The target is the bacterial large ribosomal subunit protein uL29: MTVFLELMKKSATDLRAEYHALAREEMNLRFQHAAKQLKNTSSLRHVKRKKARVKTALCVILDKKG

The starting antibody Fv, with its heavy chain (HC) and light chain (LC) each numbered sequentially, is: VH: QVQLVQSGAEVKKPGASVKVSCKASGYTFKKYILHWVRQAPGQGLEWMGETLLAIGDTTYNEKFKGKATMTRDTSTSTAYMELSSLRSEDTAVYYCTITHLLREGEEYWGQGTLVTVSS VL: DIVMTQTPLSLSVTPGQPASISCRSSQSLVDSNGNTYLEWYLQKPGQSPKLLIYKLSNRASGVPDRFSGSGSGTDFTLKISRVEAEDVGVYYCFQAYDEDLTFGQGTKLEIK

The predicted pose of the binder on its target:
């Protein structure tokens, strides 16, 4: 049940950049949601999930001892 | 080589809660994703949610939001699923399964935990 | 949710004969890199499910080469070239593409 391998191949630099981009997107979607302007609420769920997966990849790559 | 050992069968009354555990042995727990899957008697498999074991983040199947709470303790290599407000429809075998983040196709399943909800 | 539809729901096969199980998804399971996130599972009687096939056509470790997976973005097939008695059980297709992961209904394979 894994979909991670392509993400796990990226460099820590690329993963950090992707994390920051997803954090900005999540902030924009939270603002729209709080203003009741977000029509597709699954977009927020999708961005949160992807951000968590990028963070996991960073954690695993940087933890060389396991 | 990894084994997942789940807690024993539970019998509960409607309205109660249950907490199922799933302990991994022999391995680096954080290099896996953990999923919970249920199977009602005589029925198919239903995915309930996943936990990213490295960071503890969980994605729930929308059907089980508010019903299930999934957690993990990395110090004991144990995952937990708590089911609240049990109904007879929650009677099922509950499986944990882990998938390796890097070694595609490496997947292990627990033995299942029967939760029976009856008056 | 992506709906996974299996056919047939039950099949009975003479040992040594081929078997074929179909699965259809309500949406494409292909990502931007060309990977297809379709999996097949077998649950033998009284056992936990086990992974047979991942990413459309890759056999999991220890799975005999008589099992093969194929398909397109929405139409998938599991083939068993020669069915053996140990292949009895329920086969599930599964999509690992979406945020809500889903199984097909299952196909019960029996020996005649």
């Amino acid at each position: 049940m894994t979909v991670f391998l392509e993400l796990m191949k990226k460099s820590a630099t690329d993963l950090r950049a992707e994390y920051h981009a997803l954090a900005r997107e999540e902030m924009n979607l939270r603002f729209q949601h709080a203003a009741k302007q977000l029509k597709n609420t699954s977009s927020l769920r999708h961005v949160k999930r992807k951000k968590a997966r990028v963070k996991t990849a960073l954690c695993v790559i940087l933890d060389k001892k396991g | 080589q990894v084994q997942l050992v789940q807690s024993g069968a539970e019998v509960k009354k409607p309205g109660a809660s249950v907490k199922v555990s799933c302990k991994a042995s022999g391995y680096t727990f954080k290099k896996y994703i953990l999923h919970w899957v249920r199977q009602a008697p005589g029925q198919g498999l239903e995915w309930m949610g996943e936990t990213l074991l490295a960071i503890g983040d969980t994605t729930y199947n929308e059907k089980f939001k508010g019903k299930a709470t999934m957690t993990r303790d990395t110090s004991t290599s144990t995952a937990y699923m708590e089911l609240s407000s049990l109904r007879s429809e929650d009677t099922a075998v509950y499986y944990c399964t882990i998938t390796h983040l890097l070694r595609e196709g490496e997947e292990y399943w627990g033995q299942g935990t029967l939760v029976t909800v009856s008056s | 949710d992506i709906v996974m539809t299996q056919t047939p729901l039950s099949l009975s096969v003479t040992p040594g004969q081929p078997a074929s199980i179909s699965c259809r998804s309500s949406q494409s399971l292909v990502d931007s890199n060309g990977n297809t996130y379709l999996e097949w599972y077998l649950q033998k009687p009284g056992q936990s499910p086990k992974l047979l096939i991942y990413k459309l056509s890759n056999r999991a470790s220890g799975v005999p080469d008589r099992f093969s997976g194929s398909g397109s973005g929405t139409d998938f097939t599991l083939k068993i070239s020669r069915v053996e008695a140990e292949d009895v059980g329920v086969y599930y297709c599964f999509q690992a593409y979406d945020e809500d992961l889903t199984f097909g209904q299952g196909t019960k394979l029996e020996i005649k």

All structures and binding effects here are computed estimates that only experiments could confirm.

Step 1 makes HC L101Y/LC N33Y, and the variant is predicted to bind less strongly than its parent, the best design so far. HC L101, in CDR-H3, rests against target F4, while LC N33 only grazes target E6. The variant has no reliable modelled pose, so neither tyrosine can be singled out. The starting design remains the parent.

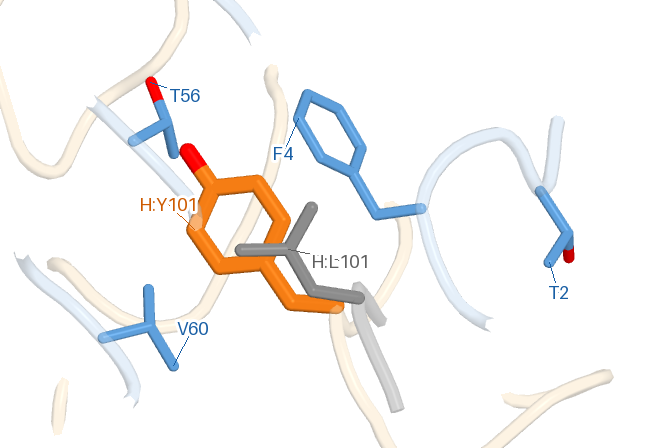
HC L101Y near target T2, F4, T56 and V60, with the old side chain gray, the new one orange and target residues blue. In every panel, a dashed line is a polar contact in that particular model; the description keeps to bonds found in a majority of the models.

In step 2, the binder carrying HC E50R computationally binds unfavorably compared with the parent. The CDR-H2 glutamate forms salt bridges with target R49 and R53, whereas arginine finds no lasting partner, and nearby contacts with target R45 and R53 disappear too. Positive charge probably suits this basic patch poorly, and the glutamate stays.

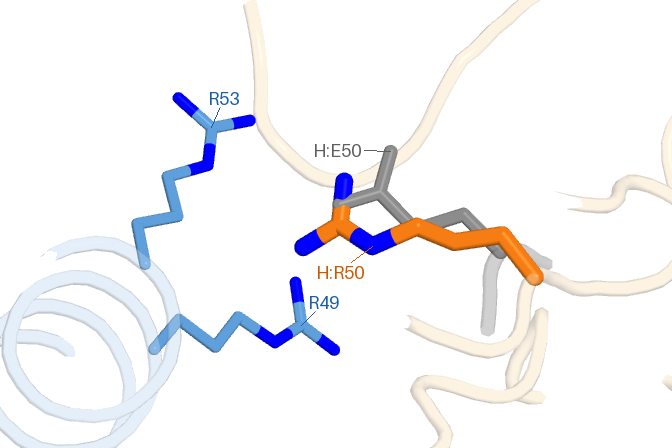
HC E50R beside target R49 and R53.

With HC K31Y/HC D57N in step 3, the predicted affinity rises. In CDR-H1, the lysine touches target G66; the tyrosine instead lies against target V60 and K64 and hydrogen-bonds to D63. HC K30 also gains a salt bridge to target D63. Both residues at HC 57 touch target A52. The new contacts point toward the tyrosine, although the pair is not separated. This variant becomes the parent.

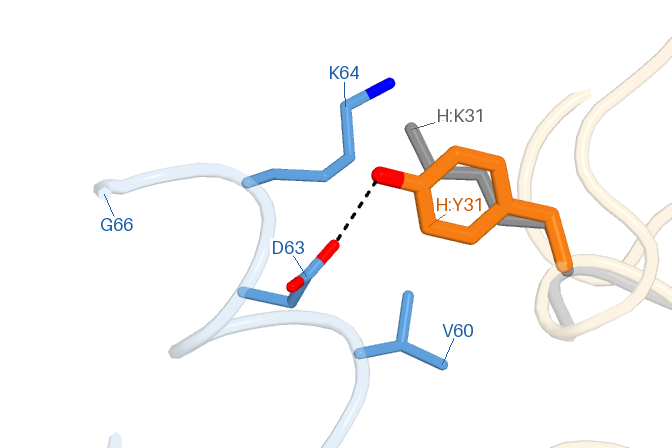
HC K31Y with target V60, D63, K64 and G66.

Step 4 tests HC L101Y/LC L101N, and engagement with the target likely fades sharply. In the parent, HC L101 meets target F4 and M8, and LC L101 brushes target M1, T2 and R49. No dependable pose emerges, and the pair is dropped. Both variants with HC Y101 lose ground, hinting that the ring fits poorly, but each carries a second substitution.

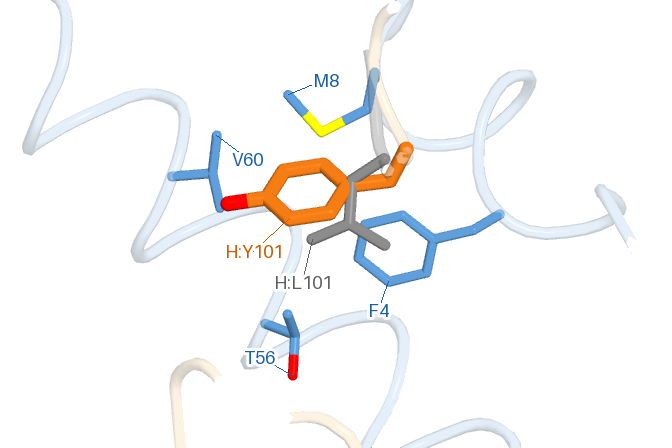
HC L101Y among target F4, M8, T56 and V60.

In step 5, the model indicates that HC N57F likely enhances binding. Asparagine reaches only target A52, while phenylalanine also covers K48 and R49. Lysine and arginine have long hydrocarbon stems beneath their charged tips, and these plausibly give the ring a surface to lie on. The substitution is carried forward.

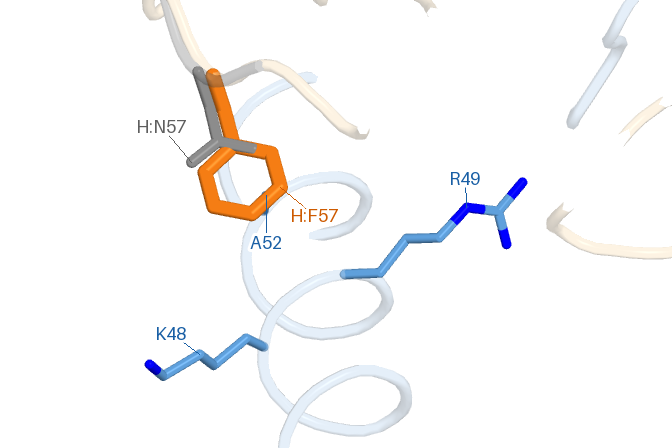
HC N57F alongside target K48, R49 and A52.

Step 6 introduces HC Y31L/LC L101G, and this variant is expected to bind less strongly than the parent. Leucine keeps the contact with target V60 but misses K64, and HC K30 no longer leans on target D63. LC 101 has no stable target contact in either form. The shorter reach at HC 31 may be responsible, though glycine could also loosen CDR-L3. The parent is unchanged.

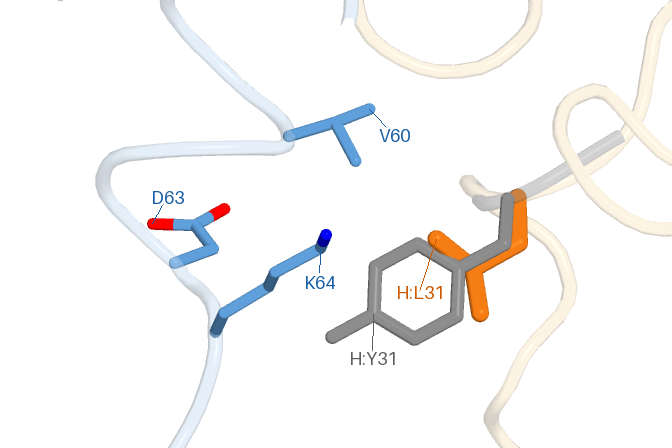
HC Y31L with target V60, D63 and K64.

In step 7, the binder with HC F57I/HC L102Y computationally binds far less favorably than the parent. The pair replaces the ring lying over target K48, R49 and A52 and enlarges the leucine touching target M8 and K64. Without a trustworthy pose, lost surface cannot be distinguished from crowding, and both substitutions are discarded.

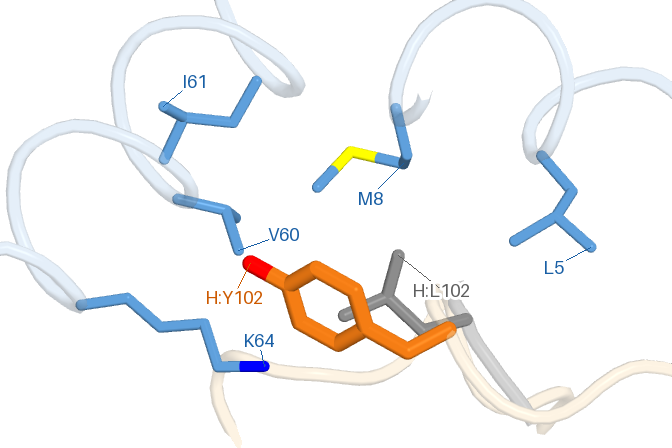
HC L102Y near target L5, M8, V60, I61 and K64.

With HC L52N alone in step 8, the predicted affinity falls steeply. This CDR-H2 leucine nestles against target F4, A52 and R53, and the asparagine variant cannot be placed with confidence. A short polar side chain may give up that packing without reaching a hydrogen-bond partner. The leucine remains.

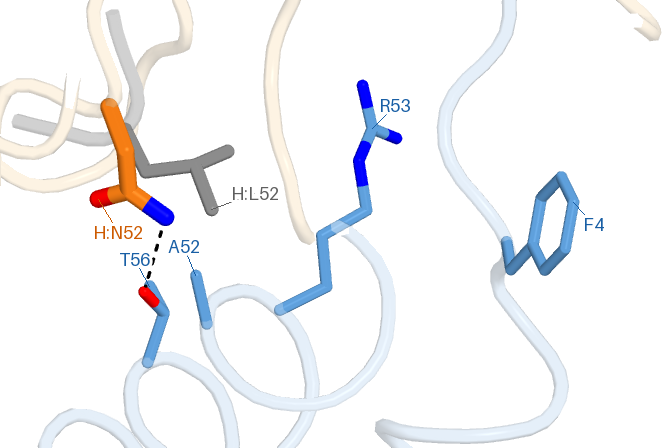
HC L52N facing target F4, A52, R53 and T56.

Step 9 makes HC L52Q/LC E99D, and engagement likely intensifies in the model. Glutamine loses target F4 but retains A52 and R53, adding hydrogen bonds to the R53 backbone and to T56. Being one carbon longer than asparagine may let its amide reach these partners. In CDR-L3, aspartate preserves the hydrogen bond to target H46 and moves the salt bridge from R45 to R49. Either change could contribute, and both enter the parent.

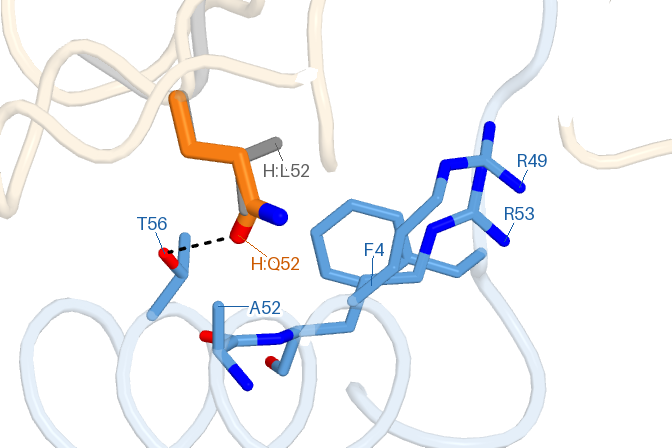
HC L52Q with target F4, R49, A52, R53 and T56.

In step 10, the model suggests that HC Q52R greatly diminishes binding. Arginine still touches target A52 and R53, but it forfeits the glutamine's hydrogen bonds and brings positive charge close to target R49 and R53. HC F57 also loses target R49. Repulsion is a likely cause, echoing the result at HC 50, and glutamine is retained.

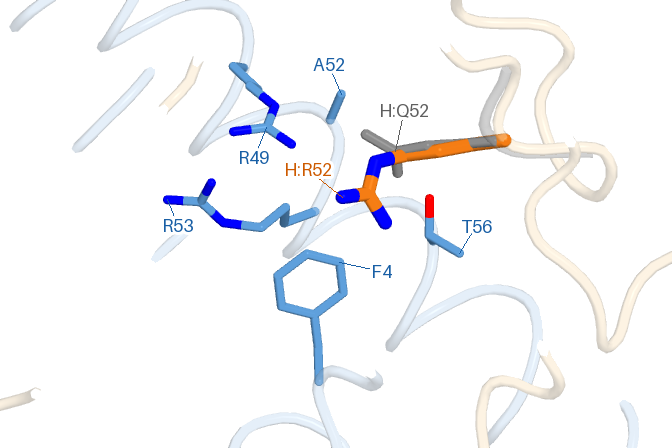
HC Q52R amid target F4, R49, A52, R53 and T56.

Step 11 tests LC D100Q, which is predicted to bind about as strongly as the parent. The salt bridge to target R45 gives way to simple packing. HC Y60 loses its backbone hydrogen bond to that arginine, while LC D99 gains contact with it. This salt bridge appears dispensable, but the parent keeps its aspartate.

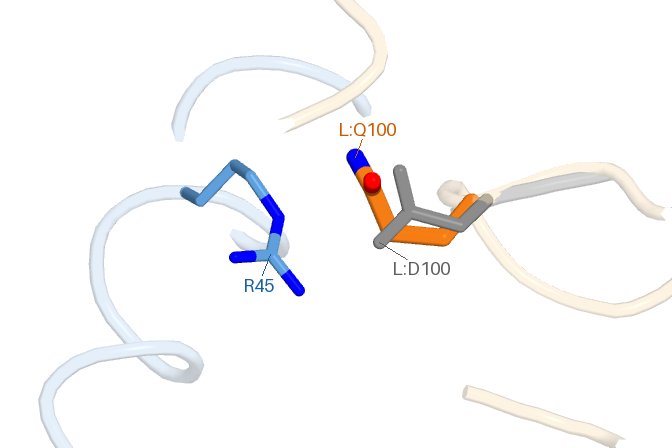
LC D100Q next to target R45.

In step 12, the binder carrying HC L101R/LC N33Q computationally binds much less favorably than the parent. Arginine leaves target F4 for V60, and HC Y31 loses target K64. Glutamine, like the asparagine before it, only skims target E6. A new salt bridge between LC K55 and target E6 evidently does not compensate. Losing the hydrophobic partner of target F4 is a plausible cause, though not an isolated one, and the pair is set aside.

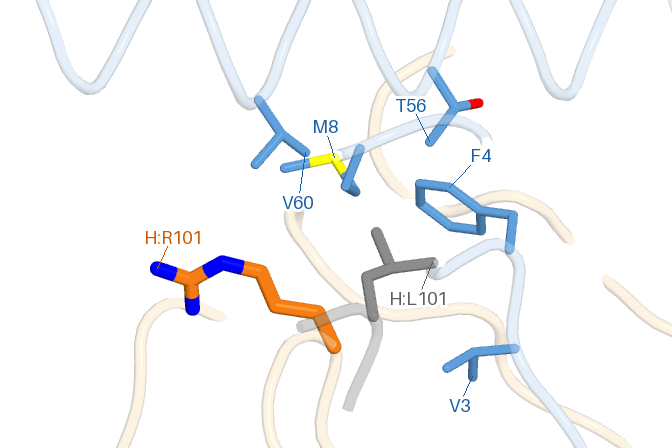
HC L101R among target V3, F4, M8, T56 and V60.

With HC T59A/HC L102V in step 13, the predicted affinity falls. Alanine still touches target R49, as threonine does. Valine keeps target M8 but falls short of K64, which HC Y31 also loses. HC L101 and LC D99 gain backbone hydrogen bonds to the target, yet these apparently cannot offset two smaller side chains. The parent stands.

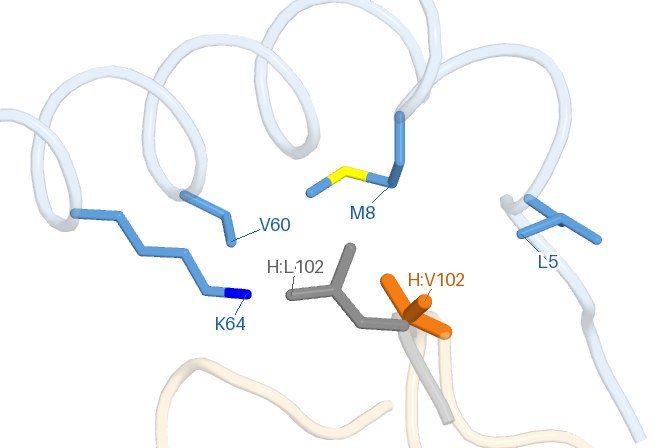
HC L102V near target L5, M8, V60 and K64.

Step 14 introduces HC L102M/LC Y37E, and modelled engagement likely remains steady. Methionine spans target M8 and K64 just as leucine does, suggesting that a flexible hydrophobic chain of sufficient length serves here. In CDR-L1, the tyrosine has only a glancing contact with target V3 and the glutamate has no persistent one, so little seems to be lost. Neither substitution is adopted.

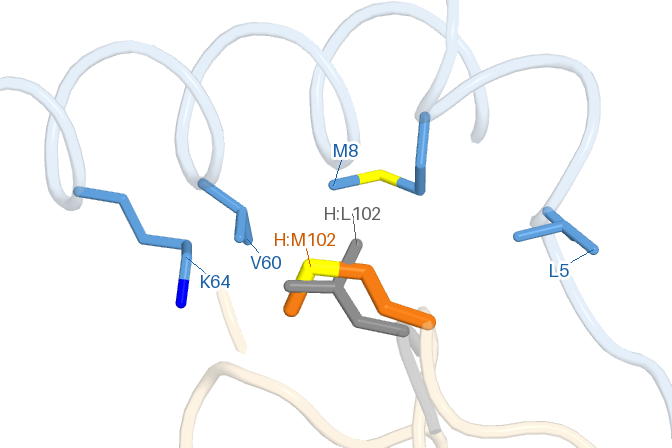
HC L102M with target L5, M8, V60 and K64.

In step 15, the model indicates that LC Y37L/LC A96L likely enhances binding. LC L37 settles against target V3, and LC L96 reaches target M1 as well as the T2 that alanine already touches. HC H35 gains a hydrogen bond to the backbone of target M1, and HC V37 and I33 gain contacts with target M1 and T2, respectively. Together the leucines seem to tighten the pocket around the target's N-terminus, and this variant becomes the parent.

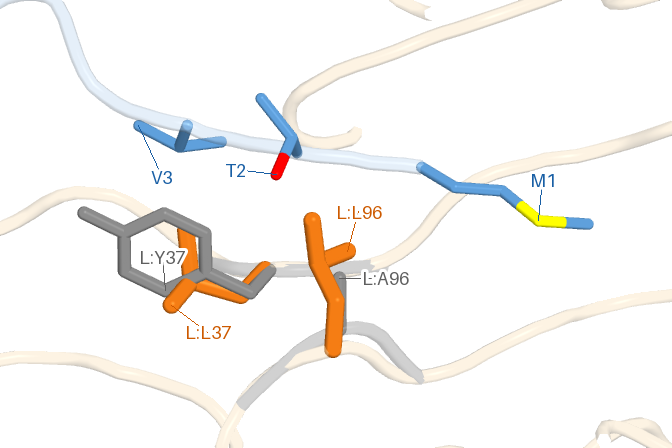
LC A96L and LC Y37L around target M1, T2 and V3.

Step 16 makes HC I55Q/LC D100Y, and the variant is expected to bind less strongly than the parent. Glutamine keeps the isoleucine's contacts with target A52 and K55 and adds hydrogen bonds to the A52 backbone and T56. Tyrosine trades the salt bridge with target R45 for packing and a hydrogen bond. HC Y60 and E62 both lose target R45, although LC D99 gains a salt bridge to it. Since LC D100Q is tolerated, the tyrosine's bulk or the cost of burying a polar group at HC 55 is a likelier cause than the lost charge. Neither change is kept.

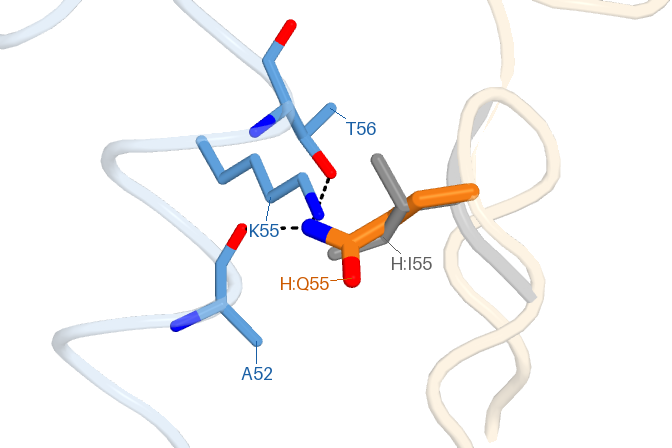
HC I55Q beside target A52, K55 and T56.

In step 17, the binder carrying HC Y31W/HC T99I computationally binds unfavorably compared with the parent. Tryptophan still covers target V60 and K64 but lacks the hydrogen bond to D63. In CDR-H3, isoleucine touches target M1 but gives up the threonine's hydrogen bond to the M1 backbone and its contact with T2. HC H35 also loses its bond to target M1. Each substitution removes a hydroxyl that appears useful, and the parent is retained.

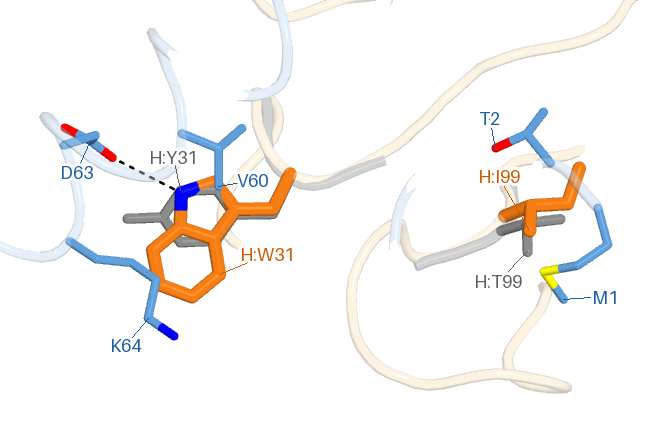
HC Y31W and HC T99I with target M1, T2, V60, D63 and K64.

The best design is the product of step 15, carrying HC K31Y/L52Q/D57F and LC Y37L/A96L/E99D. It has a confidently modelled interface and is predicted to bind far better than the starting antibody. Its sequences are: VH: QVQLVQSGAEVKKPGASVKVSCKASGYTFKYYILHWVRQAPGQGLEWMGETQLAIGFTTYNEKFKGKATMTRDTSTSTAYMELSSLRSEDTAVYYCTITHLLREGEEYWGQGTLVTVSS VL: DIVMTQTPLSLSVTPGQPASISCRSSQSLVDSNGNTLLEWYLQKPGQSPKLLIYKLSNRASGVPDRFSGSGSGTDFTLKISRVEAEDVGVYYCFQLYDDDLTFGQGTKLEIK

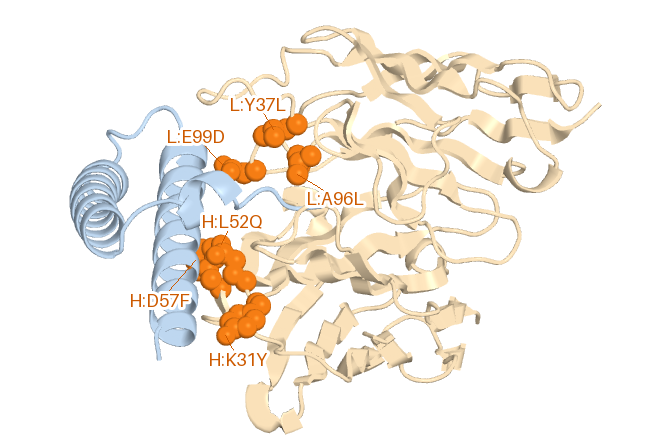
The final complex, with the target pale blue, the binder pale orange and side chains that differ from the start as orange spheres.

The predictions favor a binder that encloses the target's N-terminus. Leucines at LC 37 and 96 line target M1, T2 and V3, while HC H35, T99 and E107 and LC E39 hydrogen-bond to the M1 backbone. Beside this pocket, the favored residues are leucine at HC 101, against target F4, and leucine or methionine at HC 102, against target M8 and K64.

Along the target's basic helix, the predictions favor acidic residues at HC 50 and LC 99 near target R49, an aromatic ring at HC 57 over target K48, R49 and A52, and glutamine at HC 52 to reach target T56 and the R53 backbone. Tyrosine at HC 31 suits target V60, D63 and K64, while LC 100 accepts either aspartate or glutamine. The clearest things to avoid are arginine at HC 50 or 52 and asparagine at HC 52. On the weaker evidence of paired substitutions, the predictions also disfavor tyrosine or arginine at HC 101, tyrosine or valine at HC 102, and removal of the hydroxyls at HC 31 and 99.